Variants of a minibinder against a DUF3052 domain-containing protein

The target is a DUF3052 domain-containing protein from Flavobacteriaceae.

Target sequence: MSKTTKKLKLQQYSDIYILNKPESFDDTFKDISYSESIVTTSCVECALVFSQTKDEFINQMLTLFPRLLDHSVVWVFYPNDTSISEISKLHIELDWDFLGDYRLKPTKLIAIDNTWNAMKIKKIHV

Starting binder sequence: SEEDRREAERRYRESQALLRRFQETGDEEFIRQIMRIIEDTAREYPDSEAADEFISAMWNEVYDVNEQ

Predicted structure:
């Protein structure tokens, strides 16, 4: 079981969905069972979503939102760039109003490697 | 560790001061500085419980202030 799989505590979920995964992560998740599409699924308890742009993030989340349960967990994987780049702005440019509109809250950030961060998003109960 | 805990607490206080500056001025640059501290902390202390606690607390505080 990879270090990433342990950090995200993915073993507790029976059905995991990994969306838009780059090939560089093929070995990372080889020890777990996951689906790459949510089209035929009505309920998603755990999703890992790879997004490199704000537009990708919004489009993927719009598709995912109707399938989330009250205690569903979403991990958003996005590039981490310690140099001056537009990619490092994705973290700041995550649309806080957009997340709030769907009752979603970022709760945790972990560094996956030198290139990627993962941010945990959960539904908030009103 | 105790060193990790003290550093996380220092960054928490630094981040809270930046948040107050944002609330006083409306200048989003303070939010960007907080987010950079959070990202740096996650990278520098990937296995620290104290760092995880700092990151979670500060995310919640920033989110609550930014929510309309």
């Amino acid at each position: 079981m990879s270090k990433t799989t342990k950090k995200l505590k993915l073993q507790q979920y029976s059905d995991i969905y990994i969306l838009n995964k780059p090939e560089s992560f093929d070995d990372t998740f080889k020890d777990i069972s996951y689906s790459e599409s949510i089209v035929t699924t009505s309920c998603v308890e755990c999703a890992l979503v790879f997004s490199q742009t704000k537009d990708e993030f919004i489009n993927q989340m719009l598709t995912l939102f109707p399938r989330l349960l009250d205690h569903s967990v979403v991990w958003v994987f996005y590039p981490n760039d310690t140099s001056i780049s537009e990619i490092s702005k994705l973290h700041i440019e995550l649309d806080w109003d957009f997340l709030g509109d769907y009752r979603l809250k970022p709760t945790k950030l972990i560094a996956i490697d030198n290139t990627w961060n993962a941010m945990k998003i959960k539904k908030i109960h009103v | 560790s105790e060193e990790d805990r003290r550093e996380a607490e220092r960054r928490y206080r630094e981040s809270q001061a930046l948040l107050r500056r944002f609330q006083e001025t409306g200048d989003e640059e303070f939010i960007r500085q907080i987010m950079r501290i959070i990202e740096d902390t996650a990278r520098e202390y990937p296995d620290s419980e104290a760092a995880d606690e700092f990151i979670s607390a500060m995310w919640n505080e920033v989110y609550d202030v930014n929510e309309q």

Every structure and binding effect described here is a computational prediction, not a measurement.

1. What do the binder mutations E39R and Y63E do, given that Glu39 hydrogen-bonds to target His91 and touches Leu109, while Tyr63 lies against target Trp96, Lys105 and Pro106 and bonds to the Leu104 backbone? Together they are expected to hurt, and the starting design remains the incumbent, or best so far. The variant has no reliable docked position. Either the charge reversal or the lost aromatic ring could be responsible.

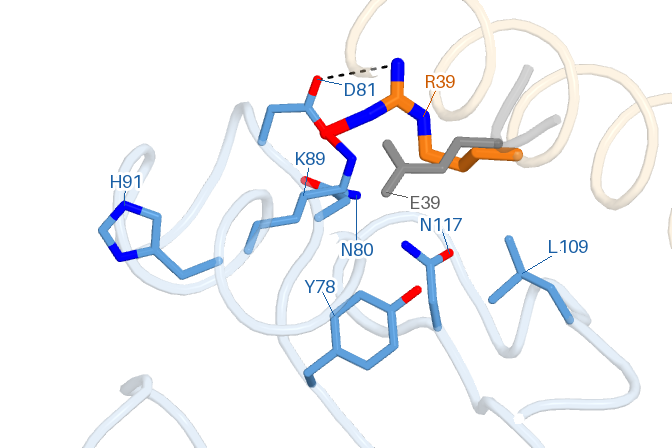
E39R is shown near target Tyr78, His91 and Leu109, with the old side chain gray, the new one orange and target residues blue. Only one of the repeated predictions is pictured each time, with dashes for its possible hydrogen bonds; some don't hold up in repeat predictions, and the text doesn't count them.

2. In binder helix 3, Ser56 hydrogen-bonds to the backbone of target Thr107, and Asp64 forms a salt bridge with target Lys105. How do S56K and D64E fare? Little change in binding is expected, and the incumbent stays. Glutamate preserves the negative charge, but the modelled complex is too uncertain for contacts to explain the result.

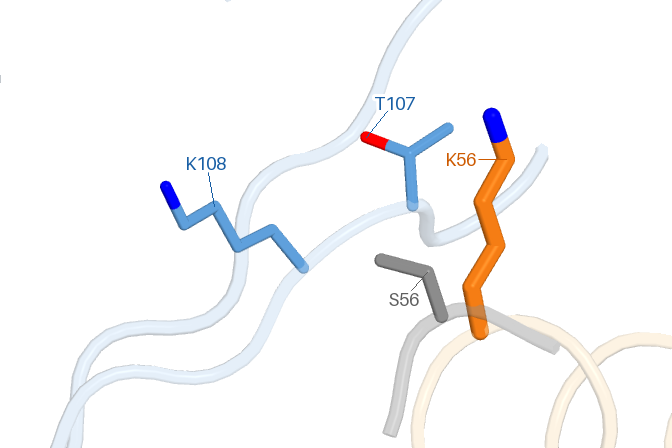
S56K is shown beside target Thr107 and Lys108.

3. Ala42, in binder helix 2, sits against target Leu109 and Ile110. What happens when A42E is combined with D64E, which lengthens the partner of target Lys105? The pair is expected to hurt, and no dependable binding arrangement emerges. Since D64E was part of a neutral pair in trial 2, suspicion falls on the larger, charged residue beside hydrophobic target residues, though A42E is not tested alone.

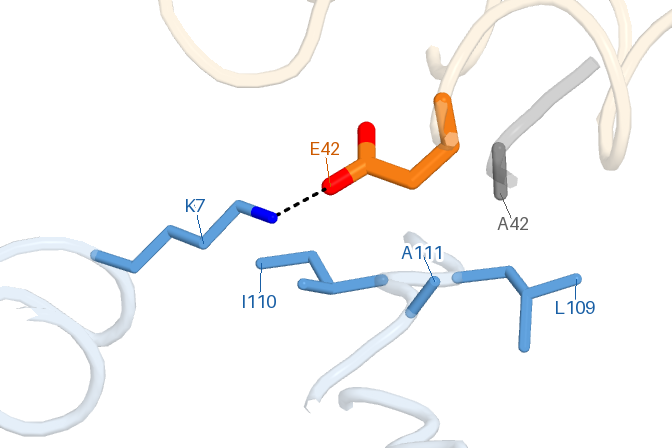
A42E is shown with target Lys7, Leu109, Ile110 and Ala111.

4. Binder Tyr63 contacts target Trp96, Lys105 and Pro106 and hydrogen-bonds to the Leu104 backbone. What does Y63W do by itself? It is expected to make no real difference and is not kept. Tryptophan retains those neighbours and reaches target Leu99, Gly100 and Ile124, but gives up the hydrogen bond. The wider contact may simply offset that loss.

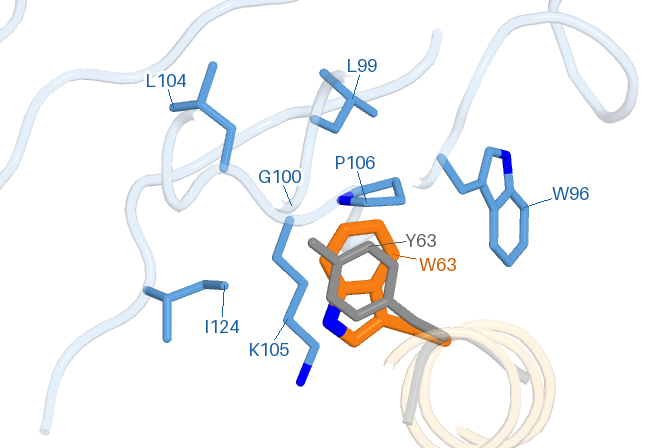
Y63W is shown among target Trp96, Leu99, Leu104, Lys105 and Pro106.

5. What follows from S56R, which replaces the binder serine bonded to the backbone of target Thr107? Predicted binding is about the same, so the incumbent stands. Arg56 only grazes Thr107, while binder Ala42 loses target Ile110 and binder Trp59 loses target His91. A long, flexible side chain seems to be tolerated here without adding anything.

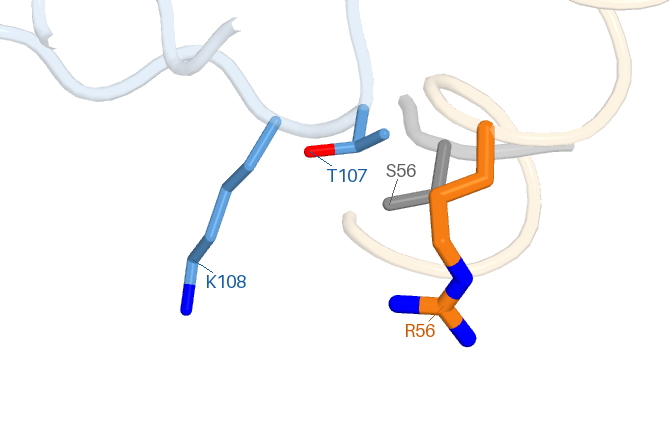
S56R is shown next to target Thr107 and Lys108.

6. Binder Ala42 rests against target Leu109 and Ile110, and binder Val62 against target Trp96. How does the design respond to A42K with V62I? These mutations are expected to hurt. The binder cannot be placed with confidence, so the cause is uncertain. Still, both charges at position 42 have now appeared in poorer variants, which suggests that the site prefers something small and nonpolar.

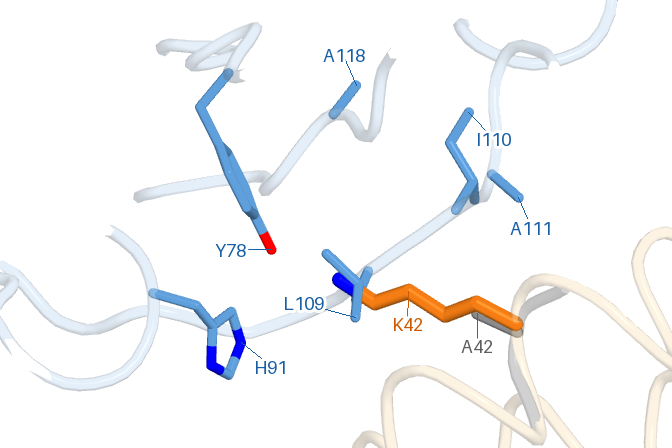
A42K is shown near target Leu109, Ile110 and Ala111, with the variant laid onto the earlier design's pose.

7. Binder Asn66, near the end of helix 3, only brushes target Trp96, which binder Tyr63 contacts along with target Lys105 and Pro106. What comes of Y63W together with N66M? The combination is expected to help greatly and becomes the incumbent. Met66 settles against Trp96, as does binder Ile31. Trp63 leaves that ring and lies against target Leu99, Leu104, Lys105, Pro106 and Ile124, while binder Ala42 loses target Ile110. Because Y63W alone was neutral, the gain probably comes from methionine, whose flexible, nonpolar side chain suits a tryptophan ring.

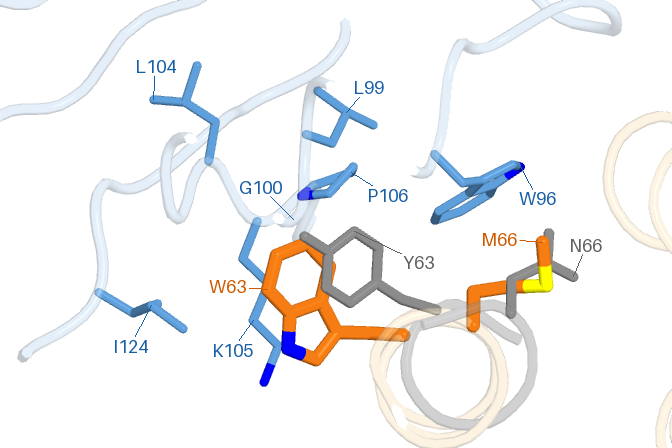
Y63W and N66M are shown with target Trp96, Leu99, Pro106 and Ile124.

8. Along binder helix 2, Arg36 grazes target Ile92, and Glu39 hydrogen-bonds to target Tyr78 and His91. Binder Arg43 lies against target Asn80 and Ala111 and bonds to Asn117 and the Asp113 backbone. What is the effect of R36E, E39R and R43K? They are expected to hurt badly, and the model finds no convincing complex. Arginine cannot accept hydrogen bonds as glutamate does, and lysine lacks arginine's broad donor group, so both polar anchors may be disrupted.

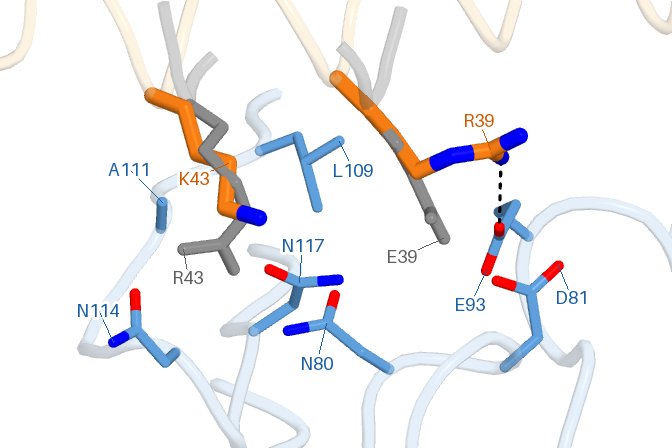
E39R and R43K are shown near target Asn80, Leu109, Ala111 and Asn117.

9. Binder Arg36 makes only glancing contact with target Ile92. What does R36H do alone? It is expected neither to help nor to hurt, and the incumbent is unchanged. His36 finds no lasting partner on the target, which fits a position at the edge of the interface that contributes little.

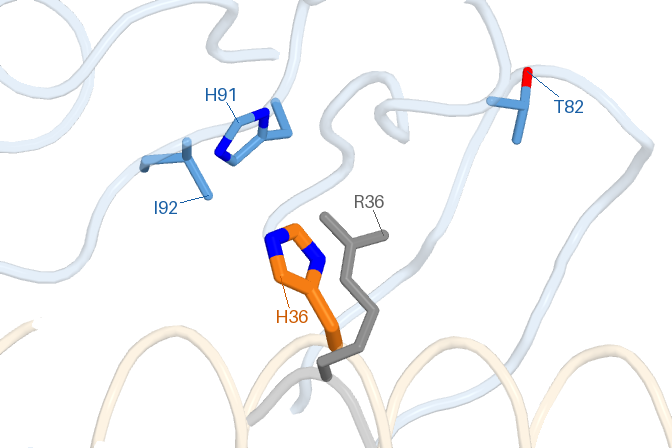
R36H is shown with target Thr82, His91 and Ile92.

10. How do R36Q, I38V and S56T fare, when binder Ile38 leans on target Leu109, and binder Arg36 and Ser56 lightly touch target Ile92 and Thr107, respectively? The set is expected to hurt. Gln36 skims target Asp81 and His91, Thr56 still just reaches Thr107, and Val38 hardly meets Leu109. Binder Ile31 also loses target Trp96, and binder Arg43 loses target Ala111 and Asp113. Looser packing by the shorter valine is a plausible cause, but it is not isolated.

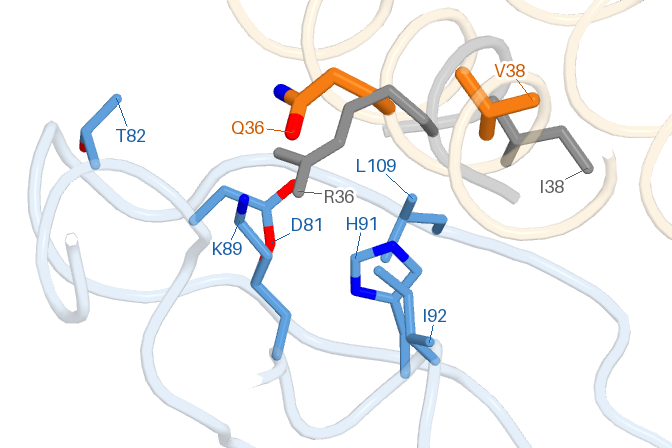
R36Q and I38V are shown with target Asp81, His91, Ile92 and Leu109.

11. Binder Trp63 contacts target Leu99, Leu104, Lys105, Pro106 and Ile124, and binder Met66 covers target Trp96. What happens with W63Y and M66P? This trial is expected to hurt severely, leaving no trustworthy docked structure. Tyrosine and tryptophan were about equal in trial 4, so proline is the likelier cause: it removes the methionine side chain and, lacking a backbone amide hydrogen, can distort the helix.

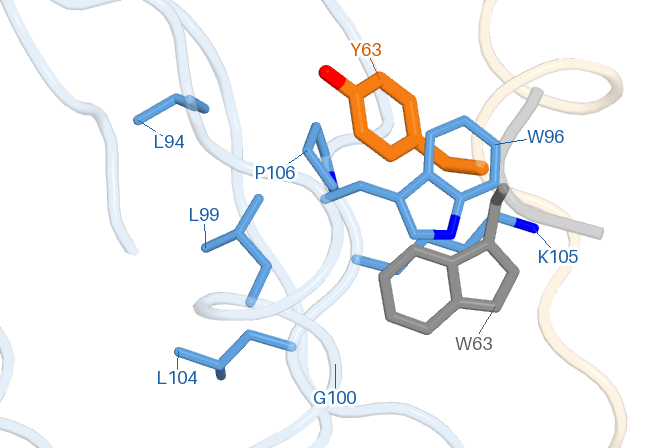
W63Y is shown among target Trp96, Leu99, Leu104, Lys105 and Pro106.

12. Binder Arg43 touches target Asn80 and Ala111 and hydrogen-bonds to Asn117 and the Asp113 backbone, whereas binder Glu67 scarcely reaches target Gly100. What do R43A and E67L do? On balance they are expected to hurt. Leu67 gains contact with target Trp96 and Gly100, but Ala43 keeps only a faint touch on Ala111. The lost arginine bonds probably outweigh the added nonpolar contact.

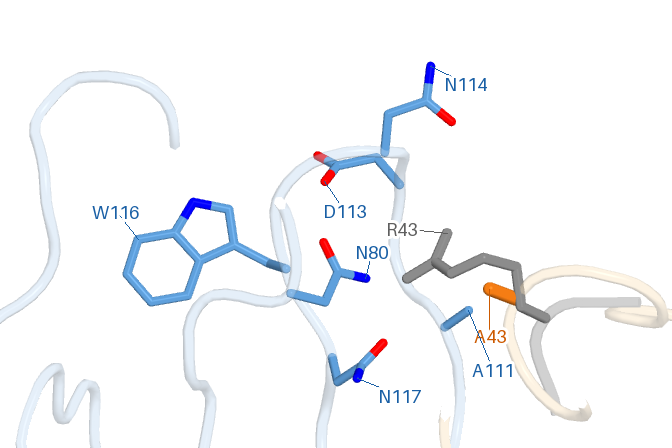
R43A is shown with target Asn80, Ala111, Asp113 and Asn117.

13. What does E39S do alone, given that binder Glu39 hydrogen-bonds to target Tyr78 and His91 and lies against Leu109? This single mutation is expected to hurt a great deal. Ser39 makes neither bond and only brushes Leu109, and binder Trp63 loses target Ile124. Serine is polar, but apparently too short to reach glutamate's partners.

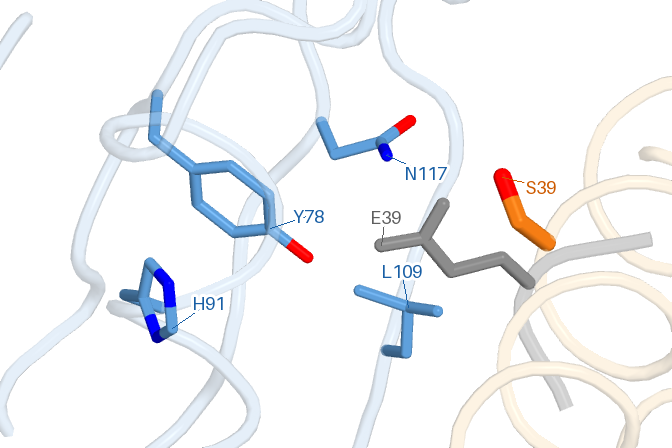
E39S is shown with target Tyr78, His91, Leu109 and Asn117.

14. What about E39L, which puts a nonpolar side chain where the same glutamate meets target Tyr78, His91 and Leu109? Leucine, too, is expected to hurt greatly, and the binder's placement becomes uncertain. It offers more bulk than serine, but its side chain cannot hydrogen-bond. The two trials suggest that this site needs both glutamate's reach and its carboxylate.

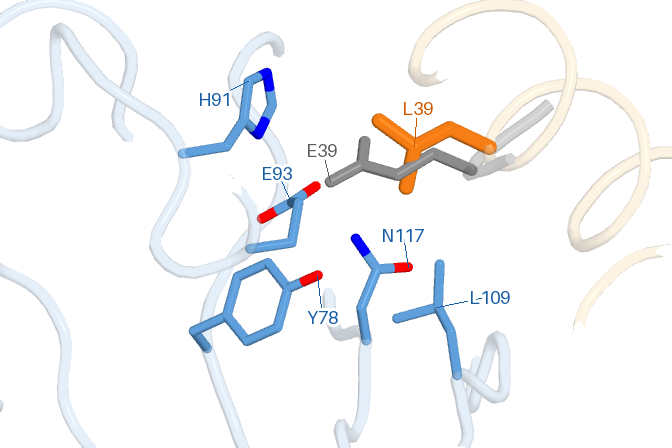
E39L is shown near target Tyr78, His91, Glu93 and Leu109.

15. In binder helix 3, Val62 touches target Trp96, Trp63 occupies the target patch around Leu99 and Pro106, and Glu67 grazes target Gly100. How do V62M, W63Y and E67N fare? They are expected to help, and all three pass into the new incumbent. Met62 stays on Trp96, while Tyr63 keeps the patch, adds Trp96 and Gly100, and hydrogen-bonds to the Leu99 backbone. Asn67 skims target Trp96, Asp97 and Gly100, and binder Arg32 gains a salt bridge with target Glu93. Fuller coverage of Trp96 and the new polar contacts may all contribute, so no one mutation can take the credit.

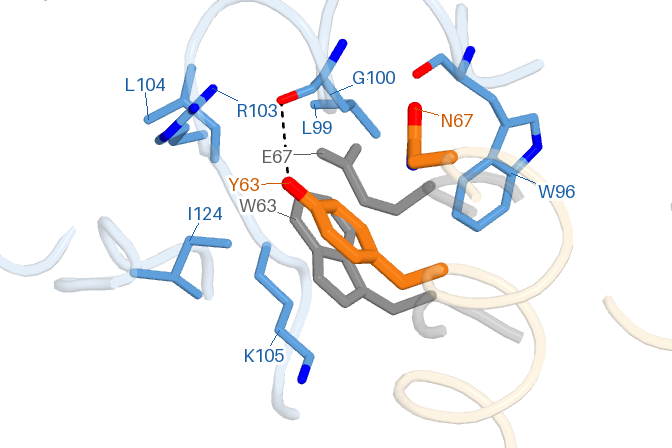
W63Y and E67N are shown with target Trp96, Leu99, Gly100 and Leu104.

16. Binder Arg32 now pairs with target Glu93, binder Glu39 bonds to target Tyr78 and contacts Leu109, and binder Ile55 just reaches that leucine. What results from R32Q, E39S and I55V? They are expected to hurt heavily, with no well-defined complex. E39S was very damaging alone and could account for this, although losing the charge that pairs with Glu93 may add to the cost.

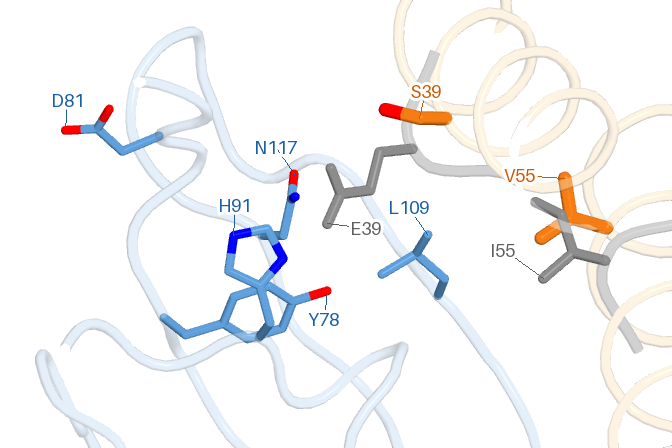
E39S and I55V are shown with target Tyr78, His91 and Leu109.

17. Trp59, in the middle of binder helix 3, contacts target Leu94, Trp96, Pro106, Thr107 and Met119. What does W59F do? It is expected to help, and the variant becomes the incumbent. Phe59 keeps Pro106, Thr107 and Met119 but trades Leu94 and Trp96 for target Lys108 and Leu109. Binder Ala42 regains target Ile110, while the salt bridge from binder Arg32 disappears. The smaller ring may sit more comfortably against the target's strand.

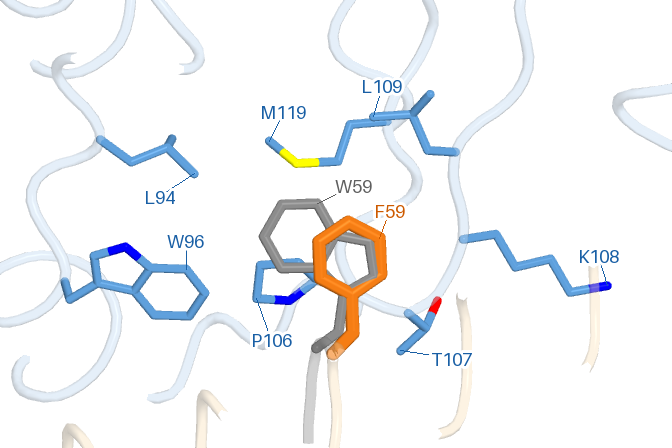
W59F is shown among target Trp96, Pro106, Thr107, Lys108, Leu109 and Met119.

The best design overall comes from trial 17 and is predicted to bind far better than the start, with a confidently modelled interface. It carries W59F, V62M, N66M and E67N, with position 63 back at tyrosine.

Final binder sequence: SEEDRREAERRYRESQALLRRFQETGDEEFIRQIMRIIEDTAREYPDSEAADEFISAMFNEMYDVMNQ

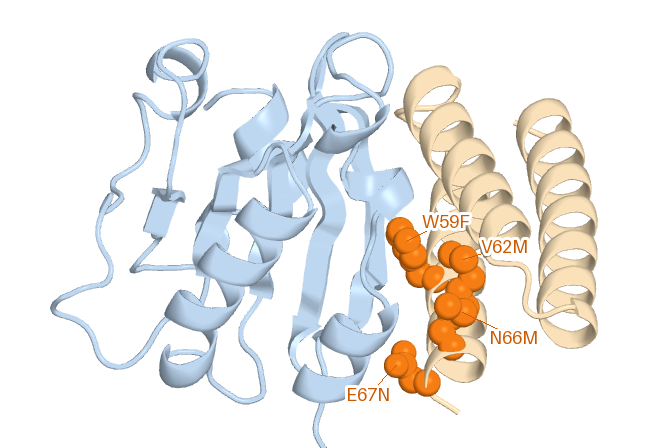
The whole final complex is shown with the target pale blue, the binder pale orange and the side chains that differ from the start as orange spheres.

The predictions favor a binder that surrounds target Trp96 with nonpolar side chains, here Ile31, Met62, Tyr63 and Met66, with the strongest evidence for Met66. Binder position 63 suits a large aromatic ring, either tyrosine or tryptophan. At position 59, facing the target strand from Pro106 to Leu109, phenylalanine is preferred to tryptophan.

On binder helix 2, the predictions most clearly favor Glu39, hydrogen-bonded to target Tyr78. Evidence from combined mutations also supports keeping binder Arg43 for its bonds to target Asp113 and Asn117, and binder Ile38 and the small Ala42 against target Leu109. Binder positions 36 and 56 tolerate some substitutions without benefit. The changes to avoid are replacing Glu39 and, less certainly, shortening Ile38 or Arg43, placing a charge at 42 or 63, and putting proline at 66.